Client: One leucine on a target strand is surrounded by binder side chains in the starting model. The target is a CHAP domain-containing protein, possibly just one domain of it: MSRVSKIIAVAESYRGIIEIKPNKGFGNAVFDKKIRQVGFYTGAPWCAFFTKLVFTEAYADHVAMKAIINQCASGNAQATLKNFKANGTFATGQVPKPGAIVIWQLGSGTSGHAGIVKSVDEVANTMITIEGNTNASGSREGDRVAQKLRTIKRPFQAAGLNVLGYVYPVEI

The starting design is a 64-residue minibinder: MNIDLDKYSPKELVRILVAVYYYLYKVDGKGTDPEAIALADRLKKKLGVDVPDEFAYDVVAFME

Modelled complex:
Amino acid sequence: MSRVSKIIAVAESYRGIIEIKPNKGFGNAVFDKKIRQVGFYTGAPWCAFFTKLVFTEAYADHVAMKAIINQCASGNAQATLKNFKANGTFATGQVPKPGAIVIWQLGSGTSGHAGIVKSVDEVANTMITIEGNTNASGSREGDRVAQKLRTIKRPFQAAGLNVLGYVYPVEI
Amino acid sequence: MNIDLDKYSPKELVRILVAVYYYLYKVDGKGTDPEAIALADRLKKKLGVDVPDEFAYDVVAFME
Repeated sequence: MSRVSKIIAVAESYRGIIEIKPNKGFGNAVFDKKIRQVGFYTGAPWCAFFTKLVFTEAYADHVAMKAIINQCASGNAQATLKNFKANGTFATGQVPKPGAIVIWQLGSGTSGHAGIVKSVDEVANTMITIEGNTNASGSREGDRVAQKLRTIKRPFQAAGLNVLGYVYPVEI
Repeated sequence: MNIDLDKYSPKELVRILVAVYYYLYKVDGKGTDPEAIALADRLKKKLGVDVPDEFAYDVVAFME
């Protein structure tokens, strides 16, 4: 199984995991333990921790790659992109590819969001992502791991998410 | 009109959904046509995706 396929399979295995009301952890004990092992704590934003968990599991059999993921990925989306770019082992770029981590910046500030690219349609200007710490519009349920339909290229959003870059998987 | 969504690939379903959003927010302009909304809801359910609120704006802005 390719690393791309493994990343997507791991992310899909978590679809539907739901947070116990905002900032109260997870009811699923297995997921709760796993995401804490990559640095999550109750109350933390967890979109980037989710992508760290997915990559860590997708490279579980490769000690060196896990070490790089642990060094570069964190609970901070923008820092994750910056650290991977500075390290260089996982390439970064501006084009979505299946299995990549997508990193968004909120407006031009320091906050962000992160997800896993599942599929890409550049002609339609869309991608499907699997994301943690996200929700359906209007939902009153806690944030979950969910599949989203996202725009690839879009006008800058001062009060919204703007793609900052992608971290690409390495086939090894 | 009962379009059989099972006959389409995920990529094709996304493109239909984009066209429905383009219709709702560019052509109609109001986003209120109940048949188009119902089709969009069926497509989202079939695809298993949530669609961010700003997606409609993106479709209109990018496709002119």

Consultant: That is the target's Leu149, touched by the binder's first helix, its third helix and the loop preceding the third. All structures and outcomes here are computed, not measured. Every mutation is in the binder, and each mutant is compared with the incumbent, the best design so far.

Client: What does D50E do? Asp50, in that loop, touches the target's Ala136 and Lys148 and forms backbone hydrogen bonds with Gln147 and Leu149.

Consultant: The modelled interface improves, and this mutant becomes the incumbent. Glu50 keeps those contacts and adds salt bridges to the target's Arg144 and Lys148, probably because its extra methylene brings the acid within reach. Nearby, the binder's Pro52 gains contact with Gly138, and Asp53 forms a backbone hydrogen bond with Ser137.

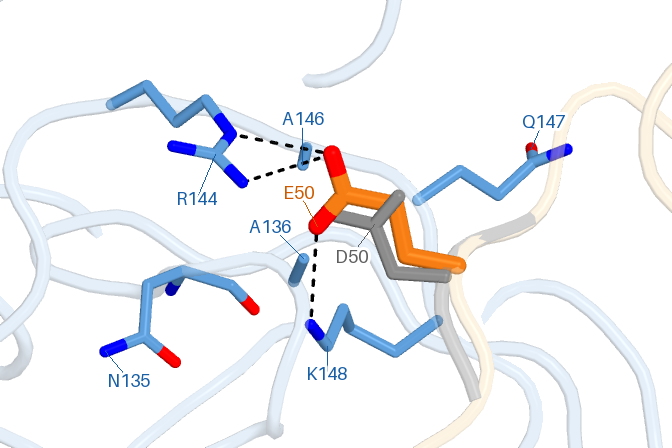
D50E near the target's Arg144 and Lys148, with the old side chain gray, the new one orange and target residues blue. These views use one predicted model apiece and draw its polar contacts as dashes; only those that persist from model to model count as bonds in the text.

Client: And E64Q? Glu64 ends the chain and has no lasting contact with the target.

Consultant: Predicted binding is essentially unchanged, so the incumbent stays. Gln64 is also clear of the target, which probably makes its charge unimportant. A few contacts shift elsewhere, to no net effect.

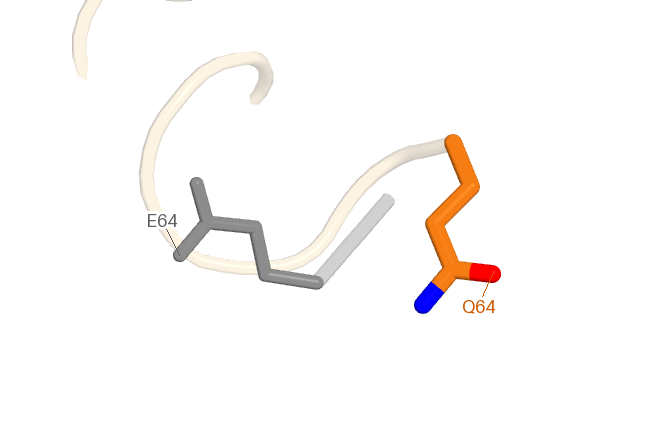
E64Q, with the old binder laid onto the new pose and no target residue close enough to draw.

Client: What about K11E+A19L+D41E+D53P? Lys11, in the first helix, touches the target's Asp121, and Asp53 meets Ser137. Helical Ala19 and Asp41 make no steady contact.

Consultant: The set is predicted to be tolerated, without displacing the incumbent. Glu11 only grazes Asp121, Pro53 loses Ser137, and Leu19 and Glu41 stay off the target. The lost contacts seem dispensable, though combined mutations can mask one another.

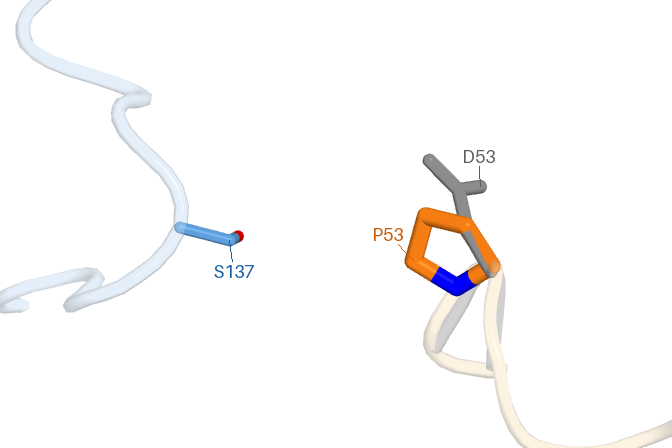
D53P beside the target's Ser137.

Client: Suppose K11E comes alone, reversing the charge that rests against the target's Asp121?

Consultant: The modelled interface holds level, and Lys11 stays. Glu11 hardly reaches Asp121. Since the lysine forms no salt bridge there, it probably has little to lose.

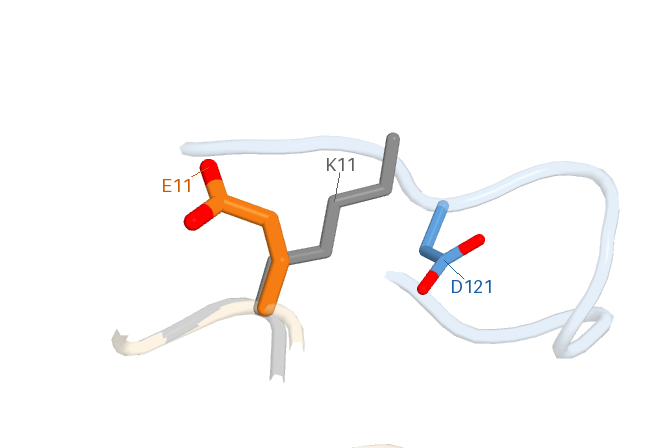
K11E beside the target's Asp121.

Client: How does G48K+V49T+D53N+F55W fare? Gly48's backbone hydrogen-bonds to the target's Arg15 and Gln147. Val49 lies against Ile128 and the strand from Gln147 to Leu149, and Asp53 meets Ser137. Phe55, in the third helix, covers Thr126, Leu149, Arg150 and Thr151.

Consultant: It is predicted to bind much worse and is dropped. No reliable pose emerges, so the new contacts are unknown. Losing glycine's backbone freedom, putting a hydroxyl at position 49 or enlarging the ring could each hurt, but I cannot separate them.

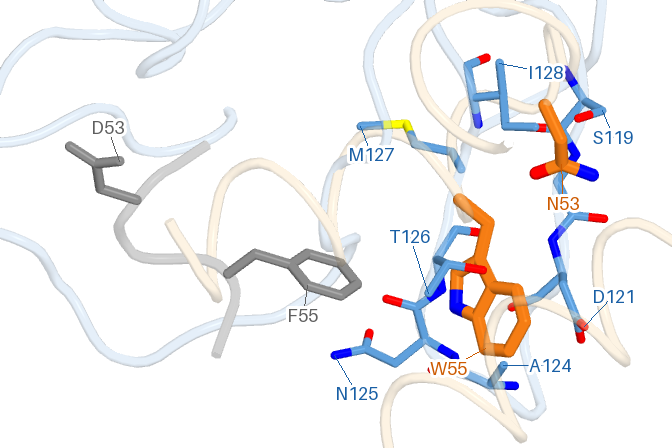
F55W and D53N, with the mutant laid onto the earlier pose near target residues including Asn125, Thr126 and Ile128.

Client: What happens with R15G? The binder's own Arg15, in the first helix, forms a salt bridge with the target's Asp121 and touches Val123.

Consultant: The modelled interface deteriorates, so the arginine stays. Gly15 makes no steady contact, and the binder's Val14 loses the target's Thr126. The missing salt bridge is a likely cause, although glycine may also loosen the helix.

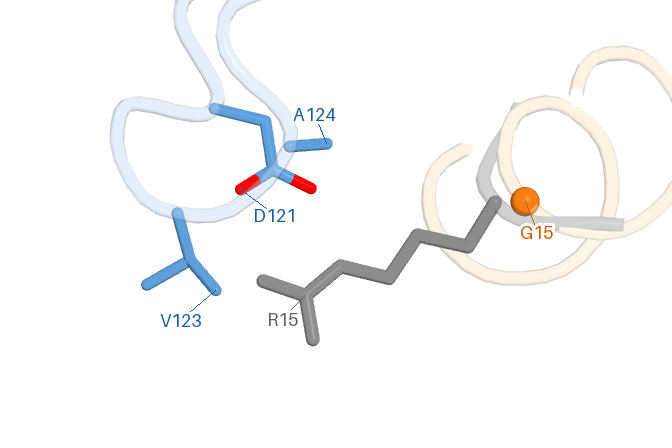
R15G near the target's Asp121, Val123 and Ala124.

Client: Consider K11Y+E50Y+P52L+F55G. On the target, Lys11 touches Asp121, Glu50 pairs with Arg144 and Lys148, Pro52 meets Gly138 and Arg150, and Phe55 covers the patch around Leu149.

Consultant: This is predicted to be severely damaging, and the incumbent stands. The model cannot place the mutant with confidence. Tyrosine cannot supply Glu50's charge and glycine cannot replace a ring, but no single mutation can be blamed.

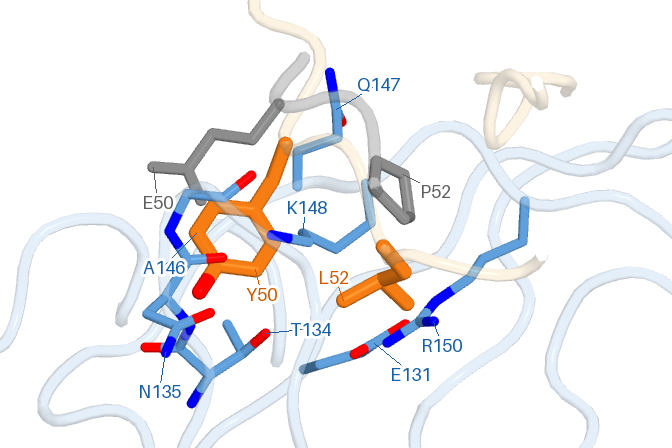
E50Y and P52L, with the mutant laid onto the earlier pose near the target's Ala136, Lys148 and Arg150.

Client: And V49G alone? The loop's Val49 sits against the target's Ile128, Gln147, Lys148 and Leu149.

Consultant: The mutant is predicted to bind far more weakly, so Val49 stays. No dependable pose remains. I infer that the branched, nonpolar side chain anchors the loop against Ile128 and Leu149, steadying the neighbouring backbone hydrogen bonds. Glycine would remove that packing and add flexibility.

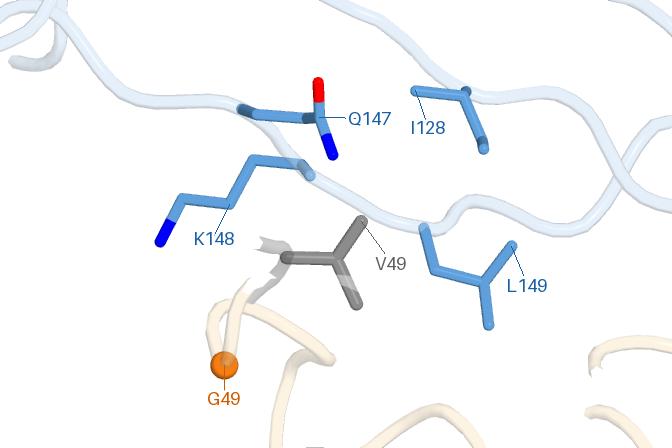
V49G near the target's Ile128, Gln147, Lys148 and Leu149.

Client: What of E54Q? Glu54, just before the third helix, lies against the target's Arg154 in a salt bridge.

Consultant: Predicted binding barely moves, and the incumbent is retained. Gln54 loses the bridge and only brushes Arg154 and Gln157. That pairing appears optional, perhaps because the binder's Asp58 also engages Arg154.

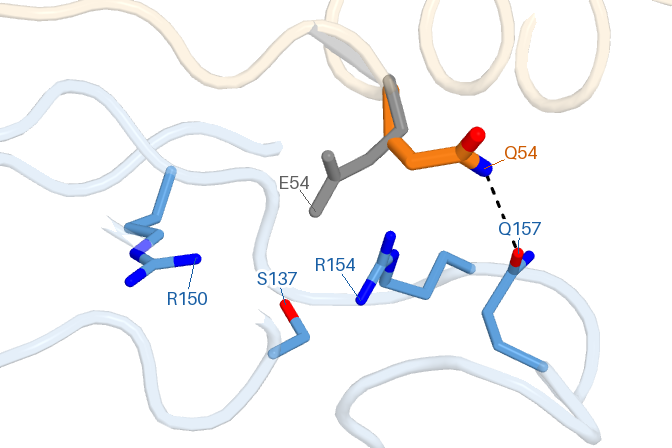
E54Q near the target's Arg150, Arg154 and Gln157.

Client: Take V51A+P52A+F55G+F62M. Val51 touches the target's Leu149, Pro52 meets Gly138 and Arg150, Phe55 spans Thr126 and Leu149 through Thr151, and Phe62, further along the third helix, touches Asn125.

Consultant: The modelled interface deteriorates sharply, and none of these is kept. With no trustworthy pose, I can only suggest that too much nonpolar surface is stripped from around Leu149, without saying which mutation matters most.

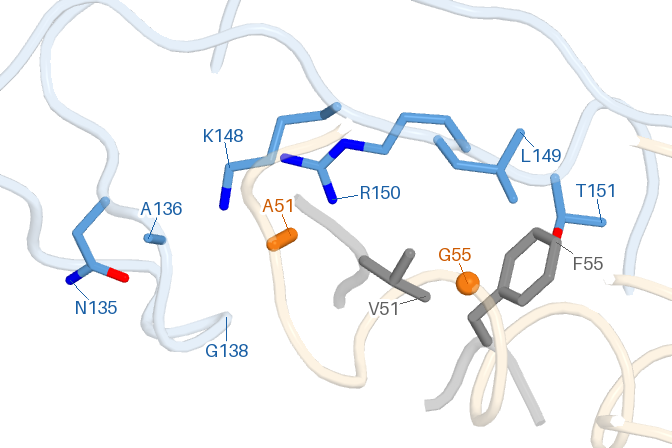
F55G and V51A near the target's Leu149, Arg150 and Thr151.

Client: How about S9T+V27P+V51L+E54D? Ser9 and Val27 are loop residues without steady target contacts. Val51 touches the target's Leu149, and Glu54 pairs with Arg154.

Consultant: This mutant is predicted to bind more tightly and becomes the incumbent, with all four carried forward. Leu51 still touches Leu149, Asp54 keeps the salt bridge, and Thr9 and Pro27 stay off the target. Some contacts disappear, including that of the binder's Leu17 with Leu149. Leucine might fit more snugly, or proline stiffen its loop, but the contacts neither explain the gain nor single out a mutation.

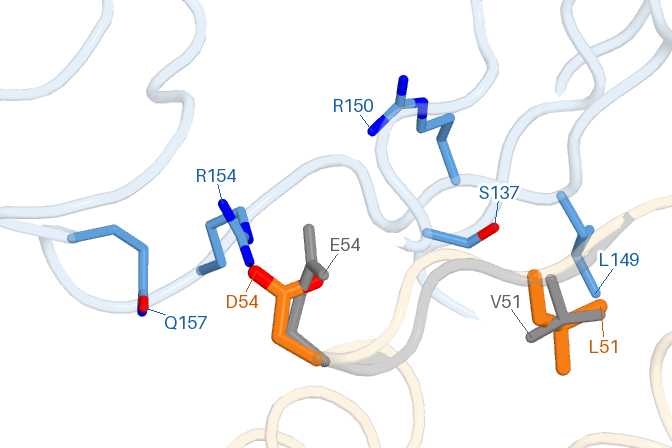
E54D and V51L near the target's Leu149, Arg150 and Arg154.

Client: What does D53P do by itself in this incumbent, where Asp53 rests against the target's Ser137?

Consultant: It is predicted to be tolerated, with no advantage, so Asp53 stays. Pro53 touches Ser137 too, while the binder's Pro52 loses Arg150. Evidently this loop position needs no acid and can accept a constrained backbone.

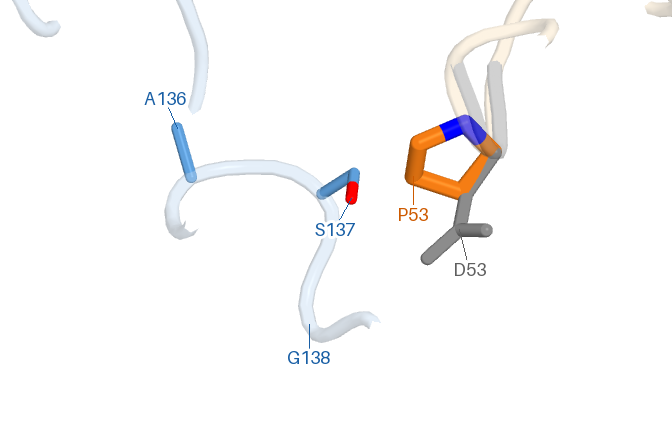
D53P near the target's Ala136, Ser137 and Gly138.

Client: And F55A? Phe55 now lies on the target's Thr126, Leu149 and Thr151.

Consultant: The prediction is much weaker binding, and Phe55 stays. Ala55 has no lasting target contact. Alanine suits helices, so the likely cause is losing the ring, which covers the leucine and flanking threonines as a methyl group cannot. That could also contribute to the results for both mutants containing F55G.

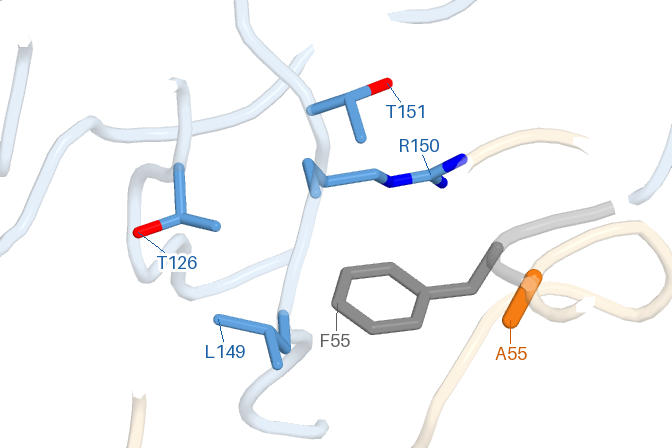
F55A near the target's Thr126, Leu149, Arg150 and Thr151.

Client: What about L51T+F55W+D58A+A61V? Leu51 and Phe55 share the target's Leu149. In the third helix, Asp58 hydrogen-bonds to Thr151 and forms a salt bridge with Arg154, while Ala61 touches Pro155.

Consultant: Together they are predicted to be very damaging, and the incumbent remains. Thr51 still meets Leu149, and Val61 still meets Pro155. Trp55 touches Leu149 and Arg150 but loses Thr126 and Thr151. Ala58 keeps its neighbours without the hydrogen bond or salt bridge. Lost polar bonds and a poorer ring fit are both plausible causes, neither isolated.

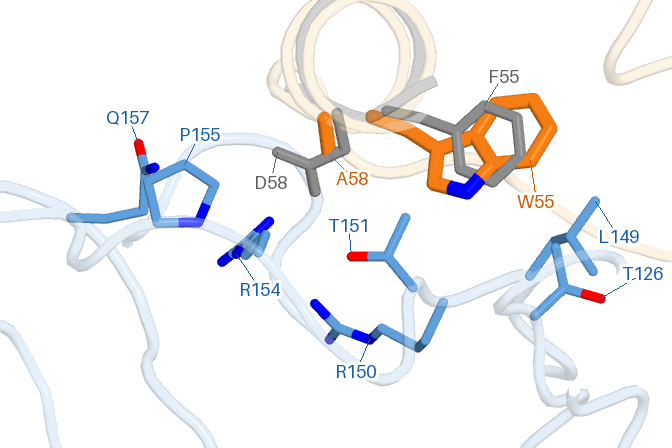
F55W and D58A near the target's Thr126, Leu149, Thr151 and Arg154.

Client: Then R15E+D54K+F55L+F62Y? The binder's Arg15 and Asp54 pair with the target's Asp121 and Arg154, respectively. Phe55 covers the Leu149 patch, and Phe62 touches Asn125.

Consultant: It is predicted to bind far worse and is set aside. Its placement is too uncertain to read contacts. Both charge reversals would put like charges together, and leucine offers less surface than phenylalanine, but their separate effects are unknown.

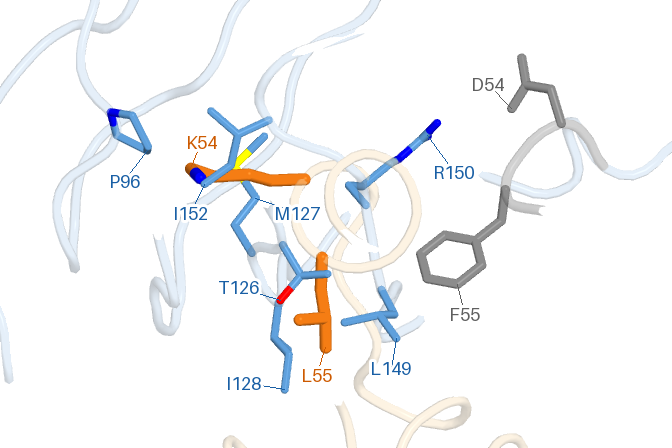
F55L and D54K, with the mutant laid onto the earlier pose near the target's Thr126, Leu149 and Arg150.

Client: How does V18L+E50R+D54N+F62A turn out? Val18, in the first helix, grazes the target's Thr126. Glu50 pairs with Arg144 and Lys148, Asp54 pairs with Arg154, and Phe62 touches Asn125.

Consultant: The modelled interface deteriorates greatly, leaving the incumbent in place. No convincing pose is found. I suspect Arg50, which would face positive charges, more than Asn54, since an amide was tolerated there earlier. The other mutations may contribute too.

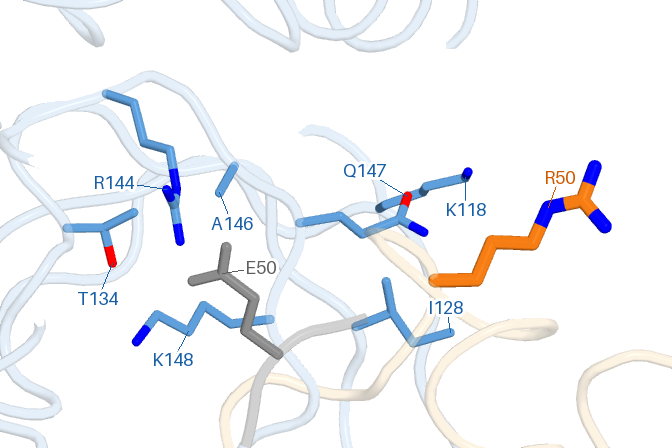
E50R, with the mutant laid onto the earlier pose near the target's Arg144, Gln147 and Lys148.

Client: Which design is best overall?

Consultant: The one carrying S9T+V27P+D50E+V51L+E54D. It has a confidently modelled interface and is predicted to bind far better than the start. Its sequence is: MNIDLDKYTPKELVRILVAVYYYLYKPDGKGTDPEAIALADRLKKKLGVELPDDFAYDVVAFME

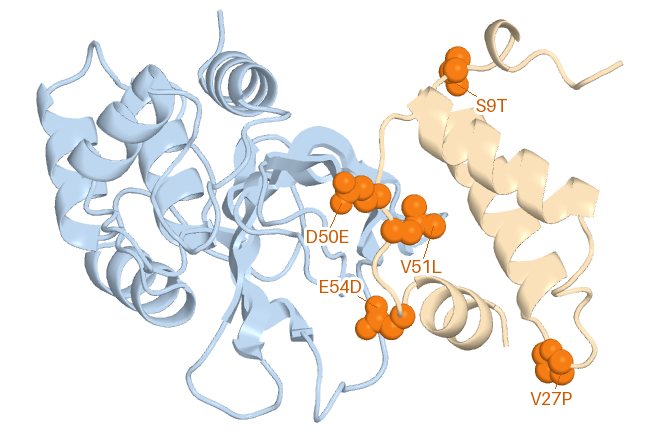
The whole final complex, with the target pale blue, the binder pale orange and side chains that differ from the start as orange spheres.

Client: So what does this target want from a binder?

Consultant: The predictions favor nonpolar cover around the target's Leu149, above all from the binder's Val49 and Phe55, with Val14 and Leu51 alongside. Between these anchors, the loop's backbone hydrogen-bonds to the target's Gln147 and Leu149.

Around that core they favor complementary charges: glutamate at binder position 50 to reach the target's Arg144 and Lys148, and arginine at 15 to meet Asp121. Asp58, facing Thr151 and Arg154, looks worth keeping, though it is never changed alone. Binder positions 11, 53, 54 and 64 accept some substitution.

Avoid cutting Val49 or Phe55 down to tiny side chains, or putting glycine at 15. On evidence from combined mutations only, also be wary of tryptophan or leucine at 55, and of charges that match the target's own across the interface.